Q: What is the starting design, and how does it sit on its target?

A: The target is a BFN domain-containing protein from unclassified candidate division Zixibacteria, possibly just one domain of it: MMRQMYVSGLAIDMGTNSPVVVLAETQDEGKRVLPIWIGHAEAAAIAMKLADLSIKRPLTHDLMKLIIDGFDGKVIKVVINDLRDQTFYAQIYVERENSLLTIDARPSDSIALALRCDAPIYVANHVLEADRKKTGLSEEDRAQSLRERLKKINPEDFGKFSFNE

The starting design is a 79-residue minibinder: DDDDEEDAEEFLELFDFLFELAGEIPGGGMLVLLIKKGVVKVRYFPIEDDEERERQIYEAIEEFLEEYEEFEEEIERRR

Structure prediction before any mutation:
């Protein structure tokens, strides 16, 4: 079973100084998240598209879309379909000439491309379940631990940044 | 358009700045970014560097997701 997800944001894991893309379920059931550690270039590509900013010269993922279009293909979805040895695997689904092609890809590139193509992003349910089990997180333990930590935190919001006006 | 190119450069500079800032803060943590239509909301979550670090990361992200609906509604109203 596949769960439709959206990019809810990006994060920086300060311990590794690595970007993280955060996927969240589109429906209210569970509201599960899937954080995926990715590279800086792919994170920038995702961030630019989320900000709805364009550059005159096409970036790598823009070029990927143009190449697919040039061969009369259409990206119809991307799927994060496996988690093995701490590594996520993804597939890009391309429709061409009444055929469906699957292309193995990194989740980061698949997400960046899906955003540019306005294609849905899916995660296999067993990937979400496997990811949650490795954290050992229960709903009750999570809620109590978080409340105790929040009582000790000063409010440290970095605020909002606007690039319009 | 030229304004879009300048906005994109400023955004990338902010993005790079956040990584430099993250590298300067001792300890560990998570900077969470909600990005839509030229607006960035950033929040810092302190996270202890212990055996439950990954669990704490997930908890921080899920809490911030609760704020996502308000953020998305606010952005839609700016049309």
């Amino acid at each position: 079973m596949m769960r439709q997800m959206y990019v809810s944001g990006l994060a920086i894991d300060m311990g590794t100084n690595s970007p993280v893309v955060v996927l969240a379920e589109t429906q209210d059931e569970g509201k599960r998240v899937l954080p995926i550690w990715i590279g800086h270039a792919e994170a920038a590509a995702i961030a630019m598209k989320l900000a709805d900013l364009s550059i005159k010269r096409p970036l790598t993922h823009d070029l990927m879309k143009l190449i697919i279009d040039g061969f009369d293909g259409k990206v119809i979805k991307v799927v994060i379909n496996d988690l093995r040895d701490q590594t996520f695997y993804a597939q890009i689904y391309v429709e061409r000439e009444n055929s469906l092609l699957t292309i193995d890809a990194r989740p980061s590139d698949s997400i960046a491309l899906a955003l540019r193509c306005d294609a849905p992003i899916y995660v296999a349910n067993h990937v979400l379940e496997a990811d949650r089990k490795k954290t050992g997180l229960s709903e009750e333990d999570r809620a109590q631990s978080l409340r105790e930590r929040l009582k000790k935190i000063n409010p440290e919001d970095f605020g909002k940044f606007s690039f319009n006006e | 358009d030229d304004d879009d190119e300048e906005d994109a450069e400023e955004f990338l500079e902010l993005f790079d700045f956040l990584f430099e800032l993250a590298g300067e803060i001792p300890g560990g943590g998570m900077l969470v970014l909600l990005i839509k239509k030229g607006v960035v909301k950033v929040r810092y979550f302190p996270i202890e560097d212990d055996e439950e670090r990954e669990r704490q990361i997930y908890e921080a992200i899920e809490e911030f997701l609760e704020e996502y609906e308000e953020f998305e509604e606010e952005i839609e109203r700016r049309r």

Its first helix lies against the target's helix around A47, its two strands pair with target backbone at L10 to M14 and G159 to F161, and its second helix reaches from Y6 to R149. All structures and binding changes here are computed predictions, not laboratory measurements.

Q: Binder D7, in the first helix, grazes target L53 and F163. What happens to predicted affinity when D7→E is introduced?

A: It holds steady. The longer side chain rests on L53 and keeps the same charge, apparently too small a change to matter.

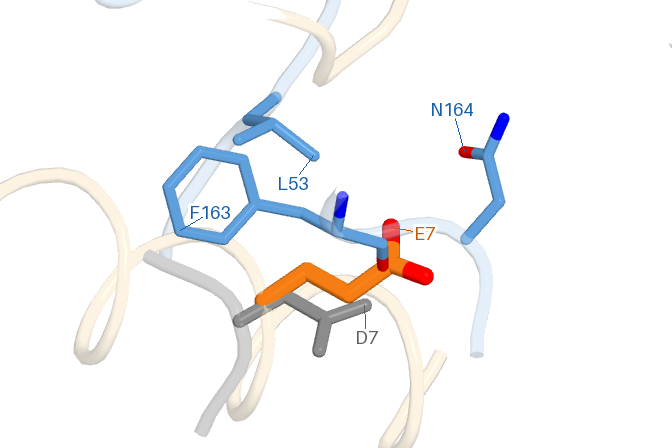
D7→E beside L53, F163 and N164, with the old side chain gray, the new one orange and target residues blue. Here and below, any dashes link polar atoms that lie close in one sampled model; only those that persist from model to model count as bonds in the text.

Q: Binder I35, in the first strand, packs against target A47, L50 and A51. Binder E62, in the second helix, touches V33 and forms salt bridges with R132 and R142. Would the binder bind better or worse with I35→H and E62→D?

A: Far worse, by prediction. H35 touches only A51, and D62 keeps only the R132 bridge. A polar ring probably suits that nonpolar patch poorly, but this mutant cannot separate the replacements.

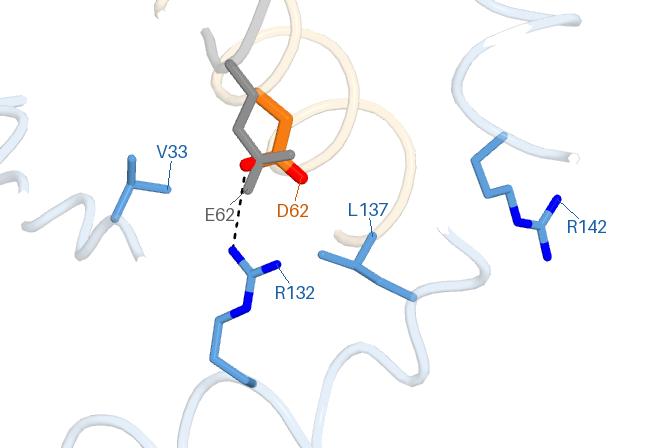
E62→D with target V33, R132, L137 and R142.

Q: Binder L31, in the first strand, bonds to target I12 through its backbone and packs against I12, M14 and F158. Binder R55, in the second helix, leans on L137. What verdict would you give L31→I with R55→K?

A: Neutral; predicted binding is flat. I31 keeps the backbone bond and the M14 contact, and K55 still reaches L137. These conservative changes seem to preserve enough, despite lost packing on I12 and F158.

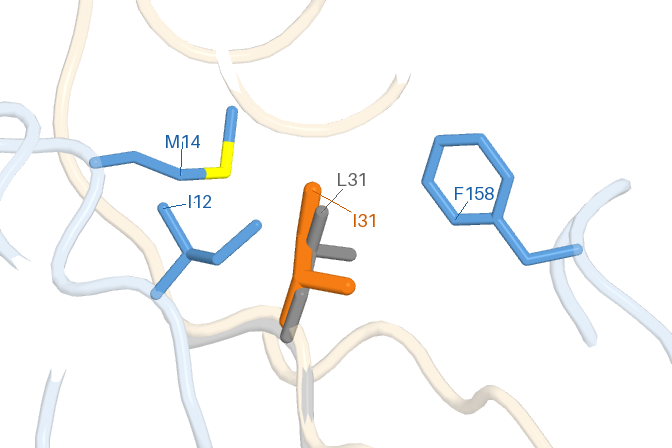
L31→I with target I12, M14 and F158.

Q: Binder E48 sits in a loop with no lasting target contact. Does binding rise after E48→Q?

A: No, it stays flat in the prediction. Q48 only brushes target K152, so the charge here probably matters little.

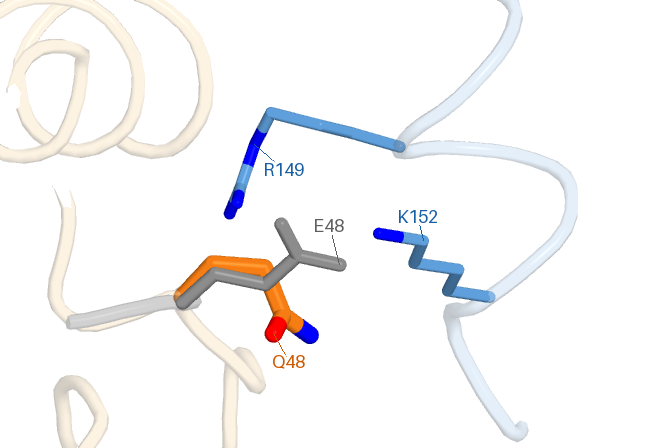
E48→Q near target R149 and K152.

Q: Binder D4, early in the first helix, skims target S54. Is binding diminished in the D4→L mutant?

A: No, it is predicted to be undiminished. L4 also just skims S54, and likely finds no nonpolar surface to bury itself against.

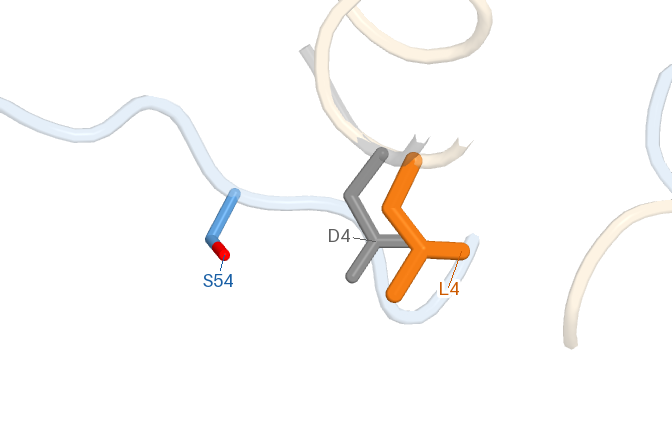
D4→L near target S54.

Q: Binder Y58, in the second helix, packs against target P35, D131 and T135 and hydrogen-bonds to D131. What is your best estimate for Y58→N?

A: It weakens binding, by this estimate. N58 retains only P35, and the salt bridge from binder E62 to R142 also goes. Asparagine is probably too short to replace the ring and its hydroxyl.

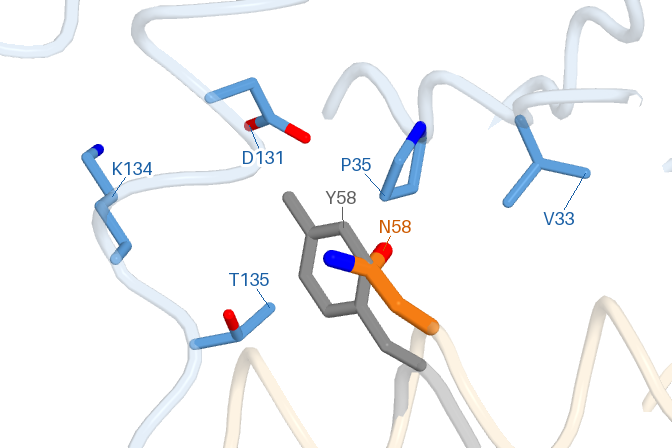
Y58→N with target V33, P35, D131, K134 and T135.

Q: Binder V40, in the second strand, bonds to target F161 through its backbone and packs against F163. Binder I47, in a loop, grazes R149. What happens to affinity with V40→R and I47→K?

A: Predicted affinity falls sharply. Neither new residue holds a contact, the binder shifts position, and its E10 and F11 lose F163. A charge may be unwelcome beside the target's aromatic tail, though I47→K could contribute too.

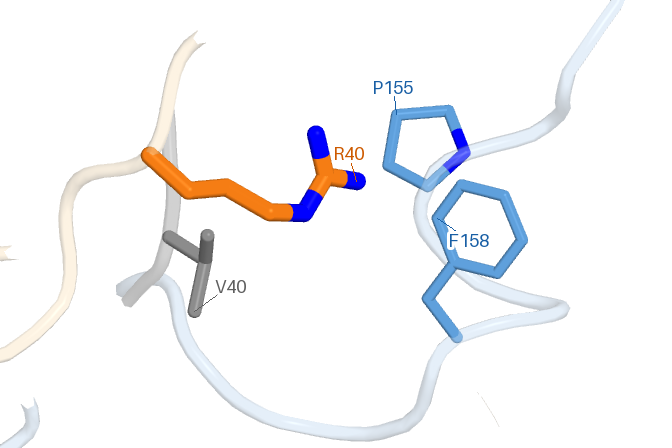
V40→R with target P155 and F158, the old binder overlaid on the new pose.

Q: Back at binder I35, on target A47, L50 and A51, would I35→E bind better or worse?

A: Far worse, apparently, and no reliable bound arrangement is predicted. Burying a carboxylate against nonpolar residues is likely costly. This replacement acts alone, which strengthens the suspicion against histidine earlier.

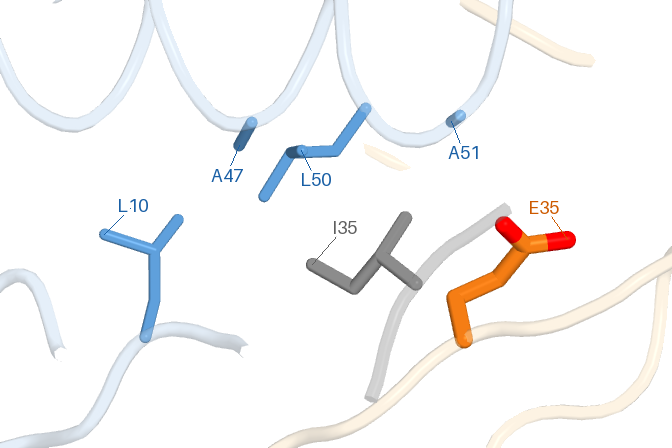
I35→E with target L10, A47, L50 and A51.

Q: Binder L21, in the first helix, touches target F158, while binder V40 holds F161 and F163. What is the verdict on L21→H with V40→F?

A: Neutral; modelled binding is about the same. Neither new residue keeps a steady contact, while binder F19 gains a bond to N17 and K37 touches D52. Losing V40's contacts therefore seems insufficient to explain the large drop with V40→R and I47→K.

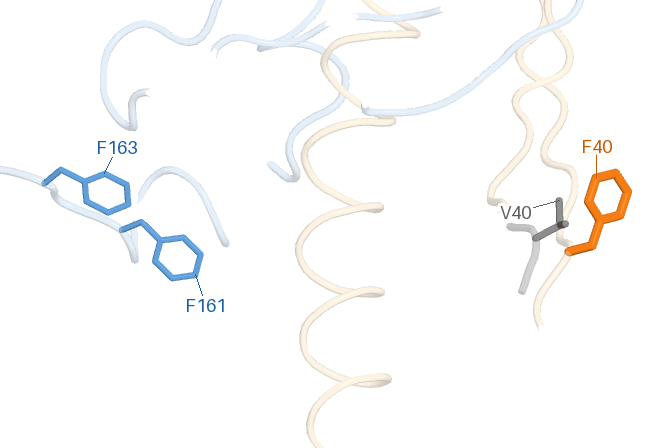
V40→F with target F161 and F163.

Q: Binder R55 leans on target L137, and binder E62 touches V33 and pairs with R132 and R142. Does binding rise after R55→K with E62→D?

A: No, it is predicted to stay flat. K55 keeps L137, and D62 pairs with R142 alone. A shorter acid seems adequate, which points further to histidine as the problem in the I35→H mutant.

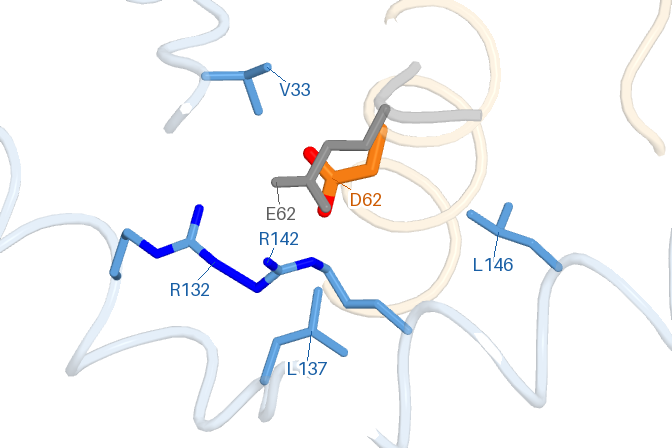
E62→D with target V33, R132, L137, R142 and L146.

Q: Binder A22, in the first helix, packs against target M14, and binder R55 against L137. Is binding diminished by A22→R with R55→E?

A: Yes, the prediction has it diminished. R22 adds N17 and E55 adds T135, but binder L31 loses its packing on I12, Y44 loses M14, and K37 loses its backbone bond to L50. Crowding near M14 or the charge reversal could be responsible.

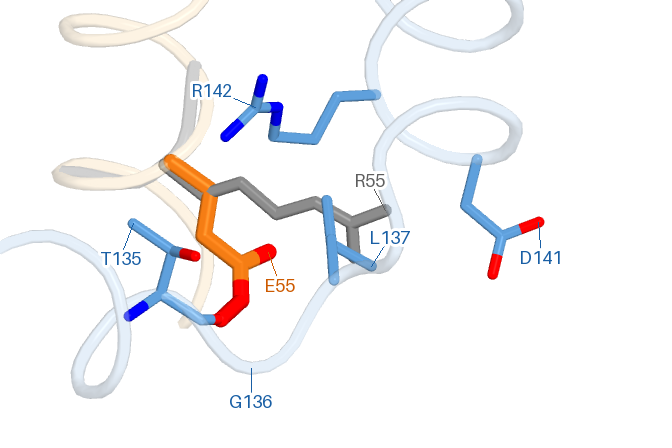
R55→E with target T135, G136, L137, D141 and R142.

Q: Binder V32, in the first strand, lightly touches target L10 and A11. Does V32→M strengthen, weaken or preserve binding?

A: It strengthens it, by this estimate, and this mutant becomes the best design so far. M32 touches the same residues just as lightly, and binder M30 loses A11, so the contacts do not explain the gain.

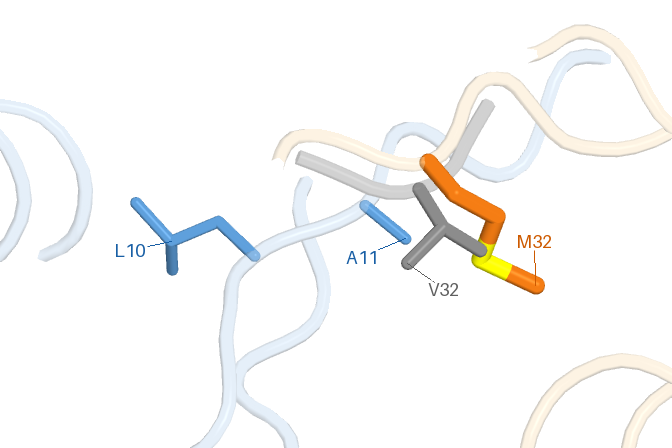
V32→M with target L10 and A11.

Q: With M32 carried forward, binder K41 in the second strand grazes target G159 and K160. What happens to affinity with K41→R?

A: It is expected to hold steady, so K41 stays. R41 only brushes K160, and one long positive side chain seems as good as another here.

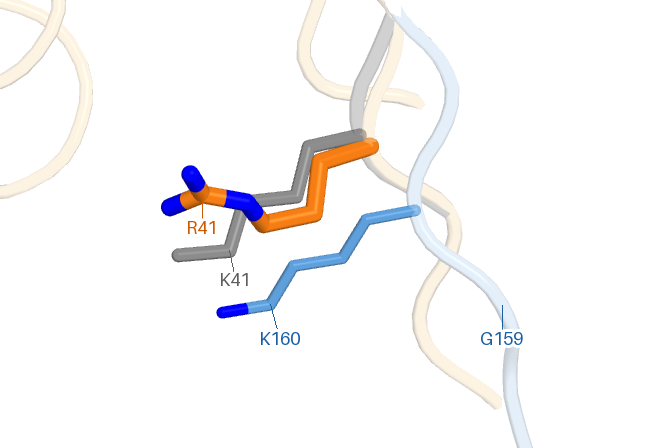
K41→R with target G159 and K160.

Q: Binder L31 still bonds to target I12 and packs against I12, M14 and F158. Would L31→Y bind better or worse?

A: Worse, by prediction. Y31 keeps the backbone bond and M14, while binder Y44 loses F158. Isoleucine gives up the same direct contacts without harm, so tyrosine's bulk or polar tip is the likelier cause.

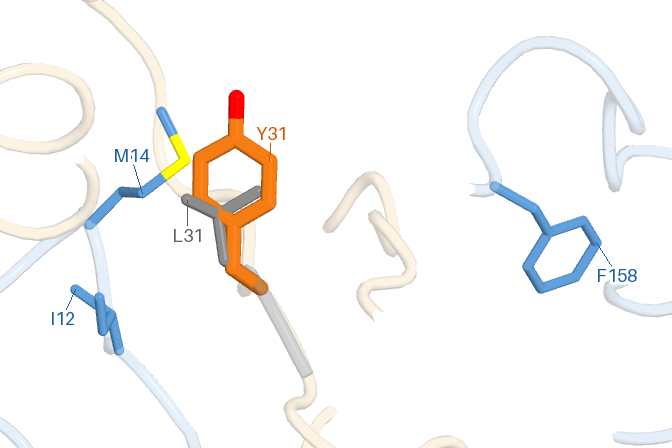
L31→Y with target I12, M14 and F158.

Q: Binder L14, in the first helix, packs against target F161 and F163. Binder K37, in the loop between the strands, makes a backbone bond to L50. What verdict would you give L14→F with K37→D?

A: Favourable; predicted binding goes up, and both join M32 in the best design so far. F14 keeps both aromatic partners. D37 keeps the L50 bond and adds a backbone bond to N164, despite sitting near negatively charged D52, and binder G38 gains one to A51. Aromatic packing or a better-seated loop may help, but neither replacement is tested alone.

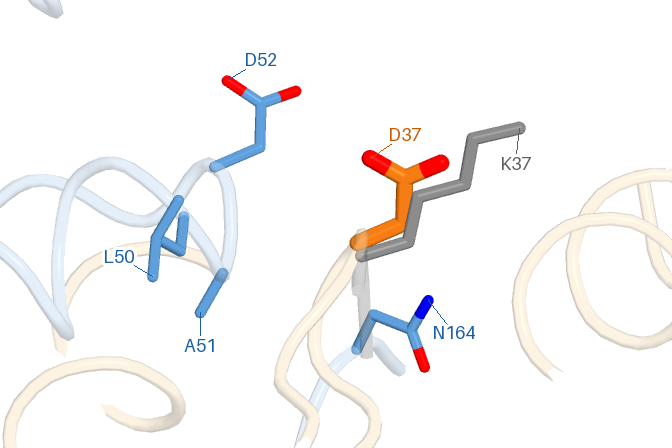
K37→D with target L50, A51, D52 and N164.

Q: In that design, binder E59 in the second helix hydrogen-bonds to target S145 and packs against R149. Does binding rise after E59→R?

A: No, it is predicted to fall. R59 scarcely reaches S145 and loses R149, plausibly because the arginines repel each other.

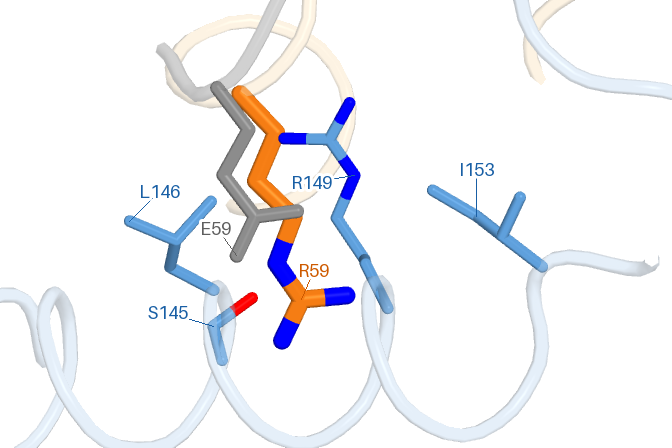
E59→R with target S145, L146, R149 and I153.

Q: Which design is best overall?

A: The one carrying V32→M, L14→F and K37→D, which is predicted to bind far better than the start, with a confidently modelled interface: DDDDEEDAEEFLEFFDFLFELAGEIPGGGMLMLLIKDGVVKVRYFPIEDDEERERQIYEAIEEFLEEYEEFEEEIERRR

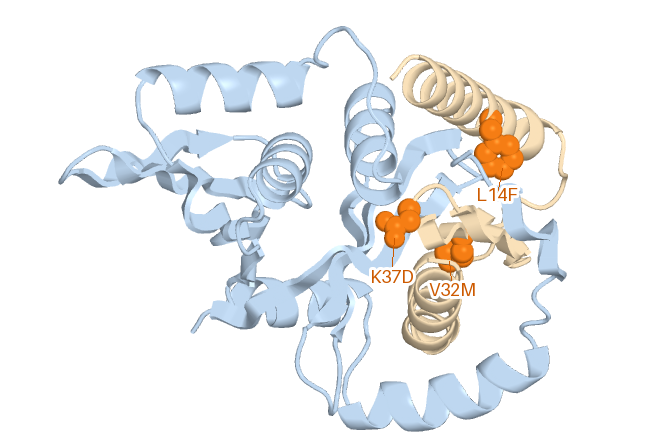
The final complex, with the target pale blue, the binder pale orange and side chains that differ from the start as orange spheres.

Q: What does this target want from a binder?

A: The predictions favor strands that pair with the target's backbone, surrounded by nonpolar packing. Binder position 35 suits a hydrophobic side chain like isoleucine against target A47, L50 and A51, and position 31 suits leucine or isoleucine beside M14. Binder F11, F15 and F19 cover the target's helix in the models, though they are never varied. Methionine is favored at 32, as is F14 against target F161 and F163 when combined with D37.

On the binder's second helix, the predictions favor tyrosine at 58 reaching target D131 and glutamate at 59 near R149, with either acid accepted at 62. Peripheral binder positions 4, 7, 41 and 48 tolerate the replacements tried.

They argue against a charged or polar residue at 35, tyrosine at 31, a short side chain like asparagine at 58 and a positive charge at 59. The pairs V40→R with I47→K and A22→R with R55→E are also best avoided, although the fault within each remains unresolved.